The binder covered a surface of short helical stretches and adjoining loops on a DUF2384 domain-containing protein from Aeromonas. It was a nanobody (VHH), with residues numbered sequentially along each chain rather than by an antibody scheme. Nothing here was measured: all structures and binding effects were computational predictions.

Target sequence: MPCDPLGAHQWIVAGVAPDIVYRLAELMKTDVGTVCQWADIGQSTLARKLRIAAPLSISQGARVYGVAQALDAALVFHRNDTVKTLSWLNRTAWGLGGVAPAKLLATPMGVQAVVDLVGRIRHGVCL

Starting nanobody: DVQLQASGGGSVQAGGSLRLSCVASQNISSDYTVGWYRQVPGSQRERVALILSDRIDYAGSVEGRFTISRDNAKNSIYLQMNNLKPEDSAVYYCRAGLYVNYWGQGTQVTVSS

In the starting model, the binder's CDR1 met target Asp19 and Arg23, while CDR2 lay against target Tyr22, Glu26 and Leu50. CDR3 formed a salt bridge from Arg95 to target Asp19 and packed on target Met1, Ile20 and Arg23. Framework residues Tyr37, Arg47 and Trp103 engaged the target segment from Leu50 to Ala53. Each substitution was made in the working design, the best binder up to that point, and judged against it.

## Trial 1: D31N

Variant D31N was predicted to behave much like the starting design. In CDR1, both Asp31 and Asn31 hydrogen-bonded to target Arg23 through the backbone, and the binder's Tyr32 added a similar bond. A backbone contact can survive a change of side chain, which probably explained why removing the charge mattered little. Asp31 was retained.

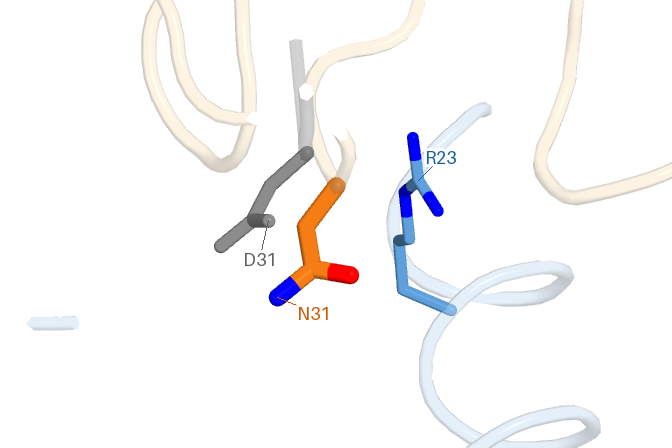
D31N beside target Arg23, with the old side chain in gray, the new one in orange and target residues in blue. Throughout, dashed lines are the polar contacts of just the one model drawn; the text counts only contacts that most of the models share.

## Trial 2: V100L

Bearing the V100L substitution, the binder was predicted to bind with about the same strength. Val100 in CDR3 had only grazed target Trp11. The longer leucine packed against target Trp11 and Ala14, and the binder's Tyr99 gained a backbone-to-backbone hydrogen bond with target Ala17. Extra nonpolar contact here was apparently not enough, and valine stayed.

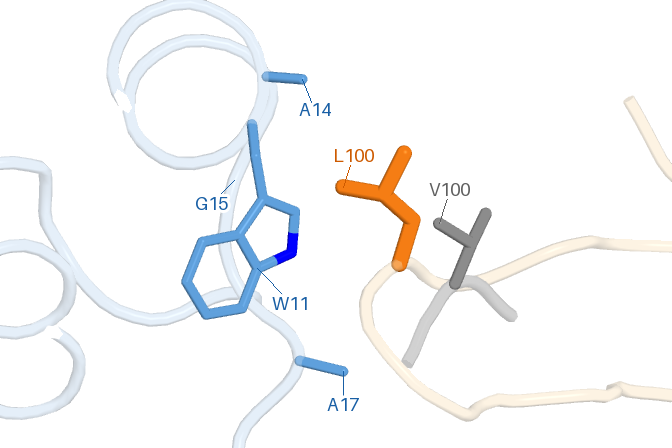
V100L with target Trp11, Ala14, Gly15 and Ala17.

## Trial 3: S53R

The S53R variant showed far poorer predicted binding. Ser53 in CDR2 had hydrogen-bonded to target Glu26, whereas the arginine variant could not be placed on the target with confidence. Arginine might seem a natural partner for glutamate, but a site suited to a short hydroxyl group may have had no room for it, and target Arg23 offered a like charge nearby. Serine was kept.

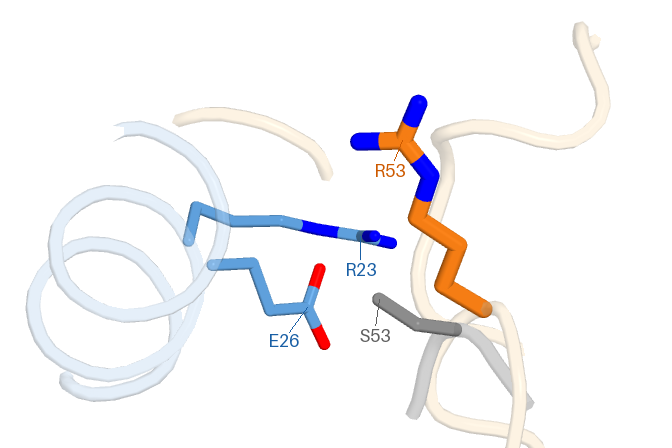
S53R with target Arg23 and Glu26.

## Trial 4: T33S

As a result of T33S, predicted affinity rose. Like threonine, serine at this CDR1 position hydrogen-bonded to target Asp19 and packed against it. Elsewhere, the binder's Gln44 gained contact with target Ile52, and its Tyr99 formed the backbone bond to target Ala17. Removing a methyl group while keeping the hydroxyl may have let the binder settle more comfortably, although the local contacts did not show why. This became the working design.

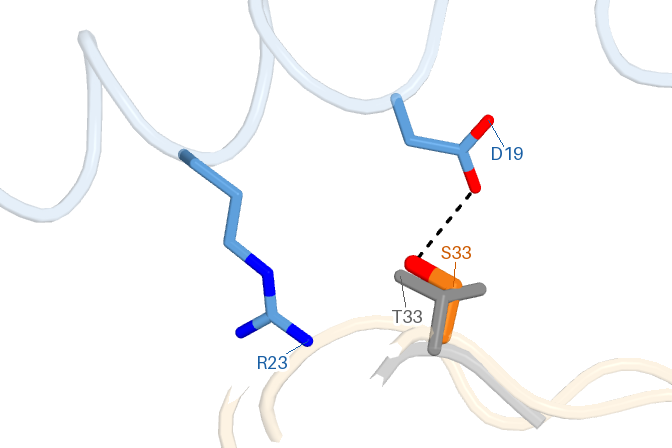
T33S with target Asp19 and Arg23.

## Trial 5: L52E

The change L52E was computed to be strongly destabilizing for binding. The binder's Leu52, in CDR2, had rested against target Tyr22, and with glutamate no reliable pose emerged. A carboxylate is costly to strip of water, and here it would probably have sat near target Asp19 with no compensating positive partner. Leucine remained.

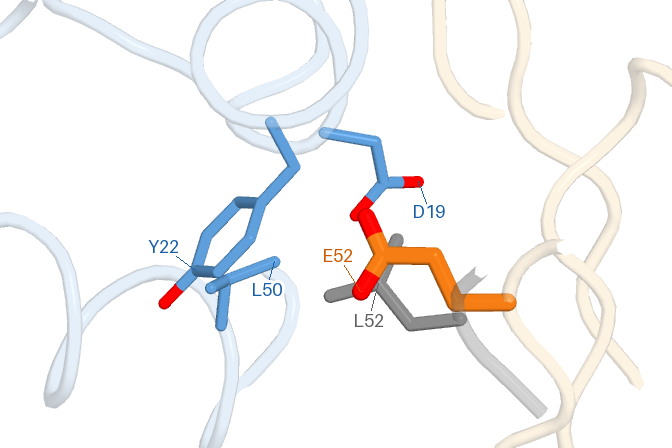
L52E with target Asp19, Tyr22 and Leu50.

## Trial 6: S33Y

With S33Y, binding was expected to be much poorer. The binder's Ser33 had hydrogen-bonded closely to target Asp19, but the tyrosine variant gave no dependable complex. Tyrosine also has a hydroxyl, though at the far end of a large ring. Together with T33S, this suggested a tight space that favored a small side chain. Ser33 stayed.

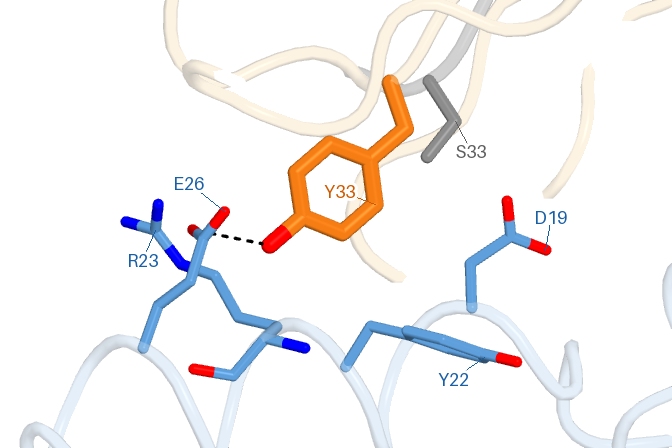
S33Y with target Asp19, Tyr22, Arg23 and Glu26.

## Trial 7: S30A

Variant S30A behaved in the predictions as an equivalent of the working design. Serine and alanine at this CDR1 position each made only glancing contact with target Arg23, so the hydroxyl seemed to contribute little. The contact between binder Gln44 and target Ile52 disappeared without evident cost, making it an unlikely explanation for the gain from T33S. The substitution was not adopted.

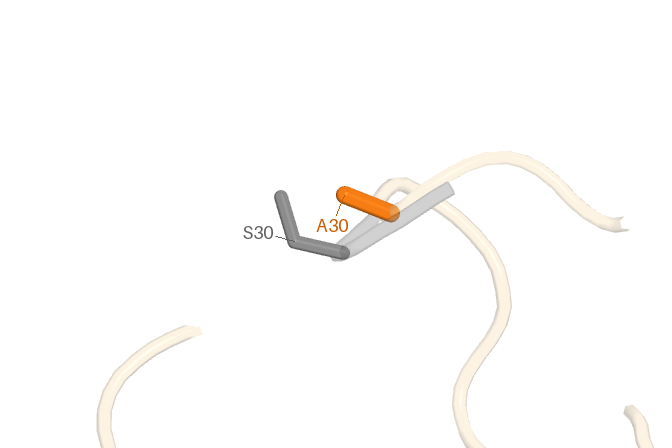
S30A, with no target residue close enough to be drawn.

## Trial 8: L52I

Carrying L52I, the binder was predicted to bind more strongly. Leucine had packed on target Tyr22, and isoleucine kept that contact while also reaching target Leu50. The two side chains are equal in size and both nonpolar, so the benefit probably came from shape: branching closer to the backbone seemed to fit this patch better. Ile52 joined Ser33 in the working design.

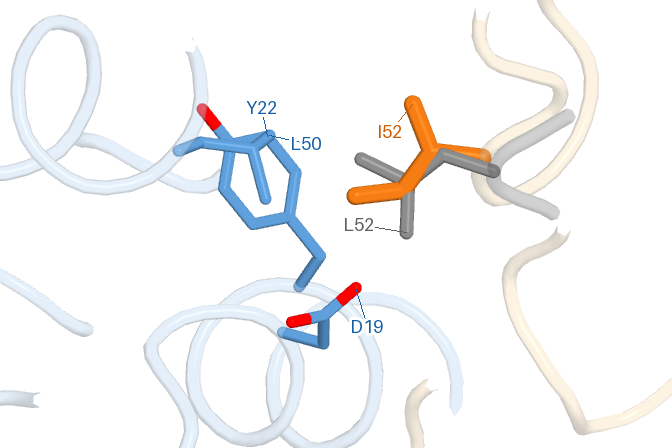
L52I with target Asp19, Tyr22 and Leu50.

## Trial 9: R55M

The R55M variant showed poorer predicted binding. Arg55 in CDR2 had only brushed target Tyr22, while methionine packed against it, so the contacts alone did not explain the loss. Possibly a charged, well-hydrated side chain suited this edge of the interface better than a nonpolar one. Arginine was retained.

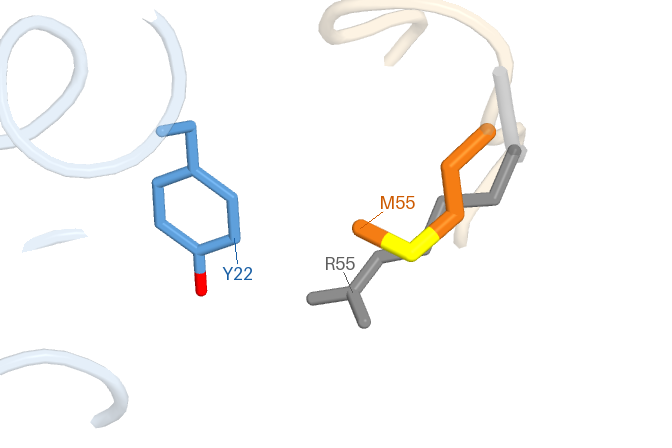
R55M beside target Tyr22.

## Trial 10: N101Q

With N101Q, the binder gained predicted affinity. Asn101 in CDR3 had lain at the fringe of target Ala17, Asp19 and Ala53. Glutamine, one methylene longer, packed on target Ala53 and hydrogen-bonded to its backbone. Turning a loose approach into firm contact with this loop was the likely benefit, and Gln101 was carried forward.

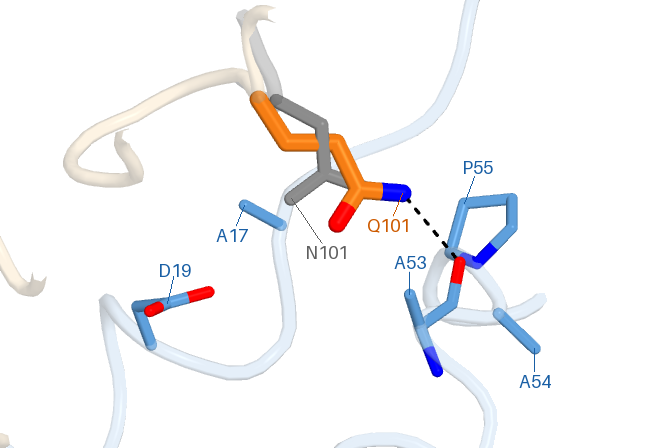
N101Q with target Ala17, Asp19, Ala53, Ala54 and Pro55.

## Trial 11: Y99F

The computed verdict on Y99F was roughly neutral. In CDR3, phenylalanine preserved the tyrosine's packing on target Met1, Trp11 and Ile20 and its backbone bond to target Ala17. A backbone hydrogen bond to target Trp11 was lost, while the binder's Leu98 gained one with target Ile20. The ring appeared to do the work, with the hydroxyl dispensable. Tyr99 stayed.

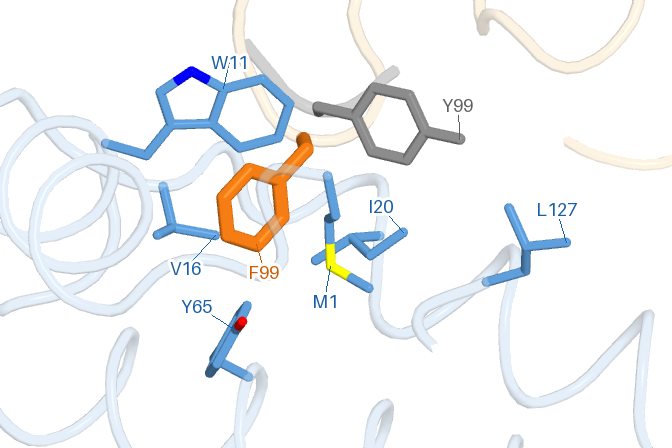
Y99F with target Met1, Trp11, Val16, Ile20, Tyr65 and Leu127.

## Trial 12: I52Y

Once I52Y was made, the expected binding was far poorer. The binder's Ile52 had by now nestled against target Asp19, Tyr22 and Leu50. Tyrosine held no stable contact with the target, and the binder shifted to a different pose. The ring was probably too bulky for a space that accepted leucine and favored isoleucine. Ile52 was kept.

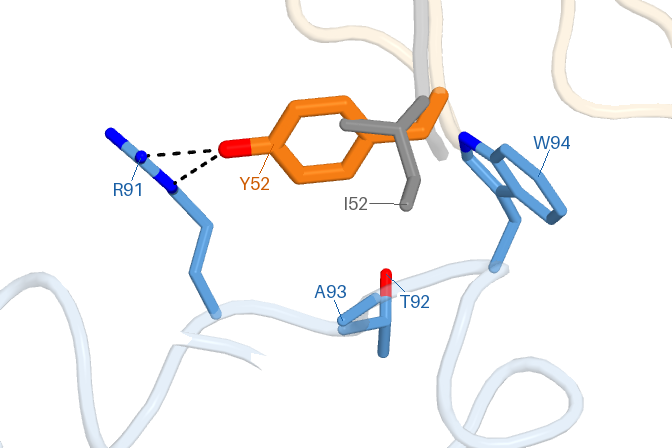
I52Y with target Arg91, Thr92, Ala93 and Trp94, the earlier binder superimposed on the variant's pose.

## Trial 13: V100H

Variant V100H was modelled as an improved binder. Val100 had skimmed target Trp11, Gly15 and Ala17, whereas histidine packed on target Trp11 and Ala14 and hydrogen-bonded to the Trp11 backbone. The gain came even though the binder's Tyr99 lost its contact with target Met1 and its backbone bond to target Trp11. Leucine had earlier made similar packing contacts without benefit, which pointed to the new hydrogen bond. His100 entered the working design.

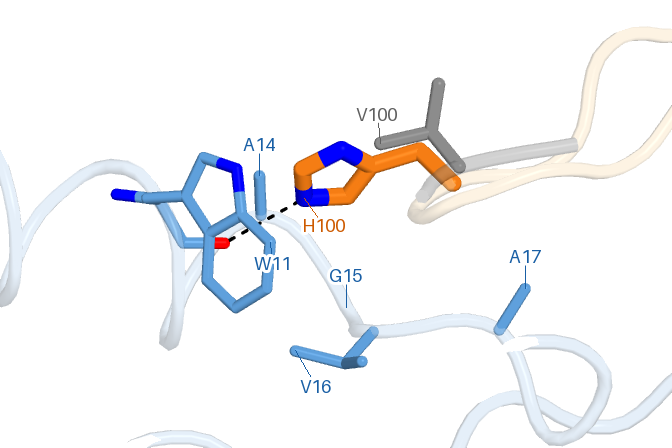
V100H with target Trp11, Ala14, Gly15, Val16 and Ala17.

## Trial 14: H100F

Bearing H100F, the binder was predicted to bind less strongly. Phenylalanine still packed on target Trp11 and Ala14, and the binder's Tyr99 regained target Met1, but the hydrogen bond to the Trp11 backbone was gone. This supported the inference that histidine's polar ring nitrogen mattered more than aromatic character alone. Histidine remained.

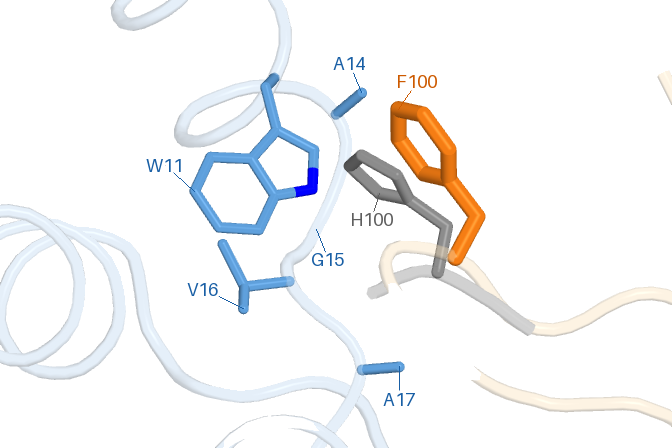
H100F with target Trp11, Ala14, Gly15, Val16 and Ala17.

## Trial 15: R55K

The R55K variant showed essentially unchanged predicted binding. In the current working design, the binder's Arg55 hydrogen-bonded to target Tyr22, while lysine made no persistent target contact. That bond therefore seemed expendable. Since lysine was tolerated and methionine had been worse, positive charge or polarity may have been the useful property. Arg55 stayed.

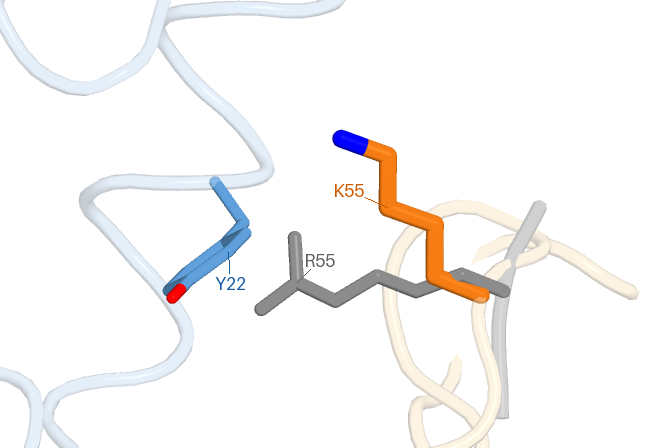
R55K beside target Tyr22.

## Trial 16: H100W

As a result of H100W, predicted affinity fell sharply. The binder's His100 had combined packing on target Trp11 and Ala14 with a hydrogen bond, but the tryptophan variant yielded no trustworthy pose. Tryptophan can also donate a hydrogen bond, so the likelier problem was that its double ring did not fit. His100 was retained.

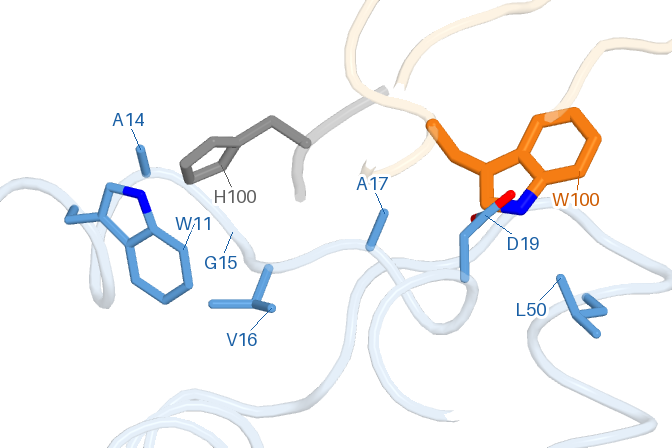
H100W with target Trp11, Ala14, Gly15, Val16, Ala17, Asp19 and Leu50, the variant superimposed on the earlier design's pose.

## Trial 17: Q101L

The change Q101L was computed to be about neutral for binding. Leucine gave up the glutamine's hydrogen bond and packing at target Ala53, and packed on target Ala17 and Pro55 instead. Nonpolar contact apparently compensated, suggesting that this position could engage the target loops in more than one way. Gln101 stayed.

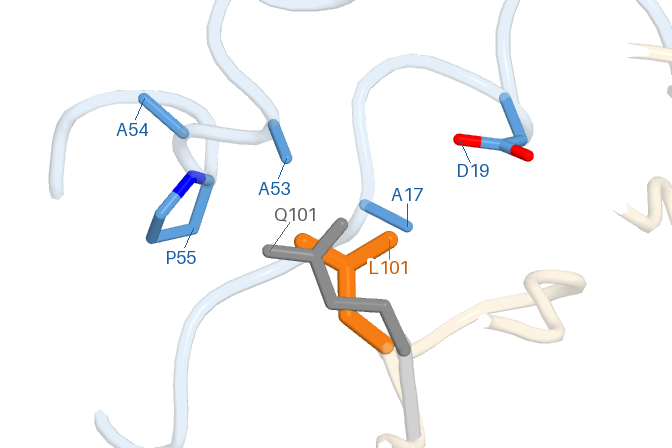
Q101L with target Ala17, Asp19, Ala53, Ala54 and Pro55.

## What the predictions favored

The best design overall carried T33S+L52I+V100H+N101Q. Its predicted binding was far better than that of the starting nanobody, and its interface was modelled with confidence.

Final nanobody: DVQLQASGGGSVQAGGSLRLSCVASQNISSDYSVGWYRQVPGSQRERVALIISDRIDYAGSVEGRFTISRDNAKNSIYLQMNNLKPEDSAVYYCRAGLYHQYWGQGTQVTVSS

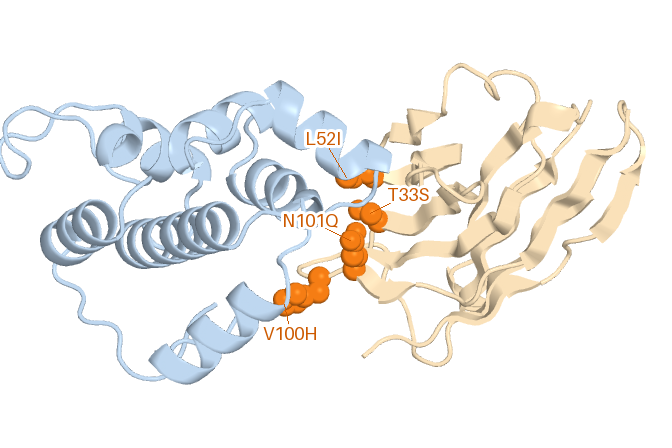
The whole final complex, with the target in pale blue, the binder in pale orange and side chains that differ from the start as orange spheres.

Along the target helix bearing Asp19, Tyr22 and Glu26, the predictions favored compact binder side chains: serine at 33 to hydrogen-bond with Asp19, isoleucine at 52 to pack on Tyr22 and target Leu50, and serine at 53 to hydrogen-bond with Glu26. Binder position 55 did best with arginine or lysine. Positions 30 and 31 tolerated small changes, although the binder's Asp31 formed a salt bridge with target Arg23 in the final model.

In CDR3, the models accepted either aromatic ring tried at 99 against target Trp11 and Ile20, preferred histidine at 100 to pack on Trp11 and bond to its backbone, and favored glutamine or leucine at 101 against the target loops. The binder's Arg95, paired with target Asp19, and its Tyr37, Arg47, Leu98 and Trp103 also contributed contacts, but were never varied.

The predictions argued most strongly against bulk at binder positions 33, 52 and 53, an acidic side chain at 52, and tryptophan at 100. They also disfavored methionine at 55 and phenylalanine at 100. Overall, they favored small adjustments of shape and well-placed polar groups over simply adding size.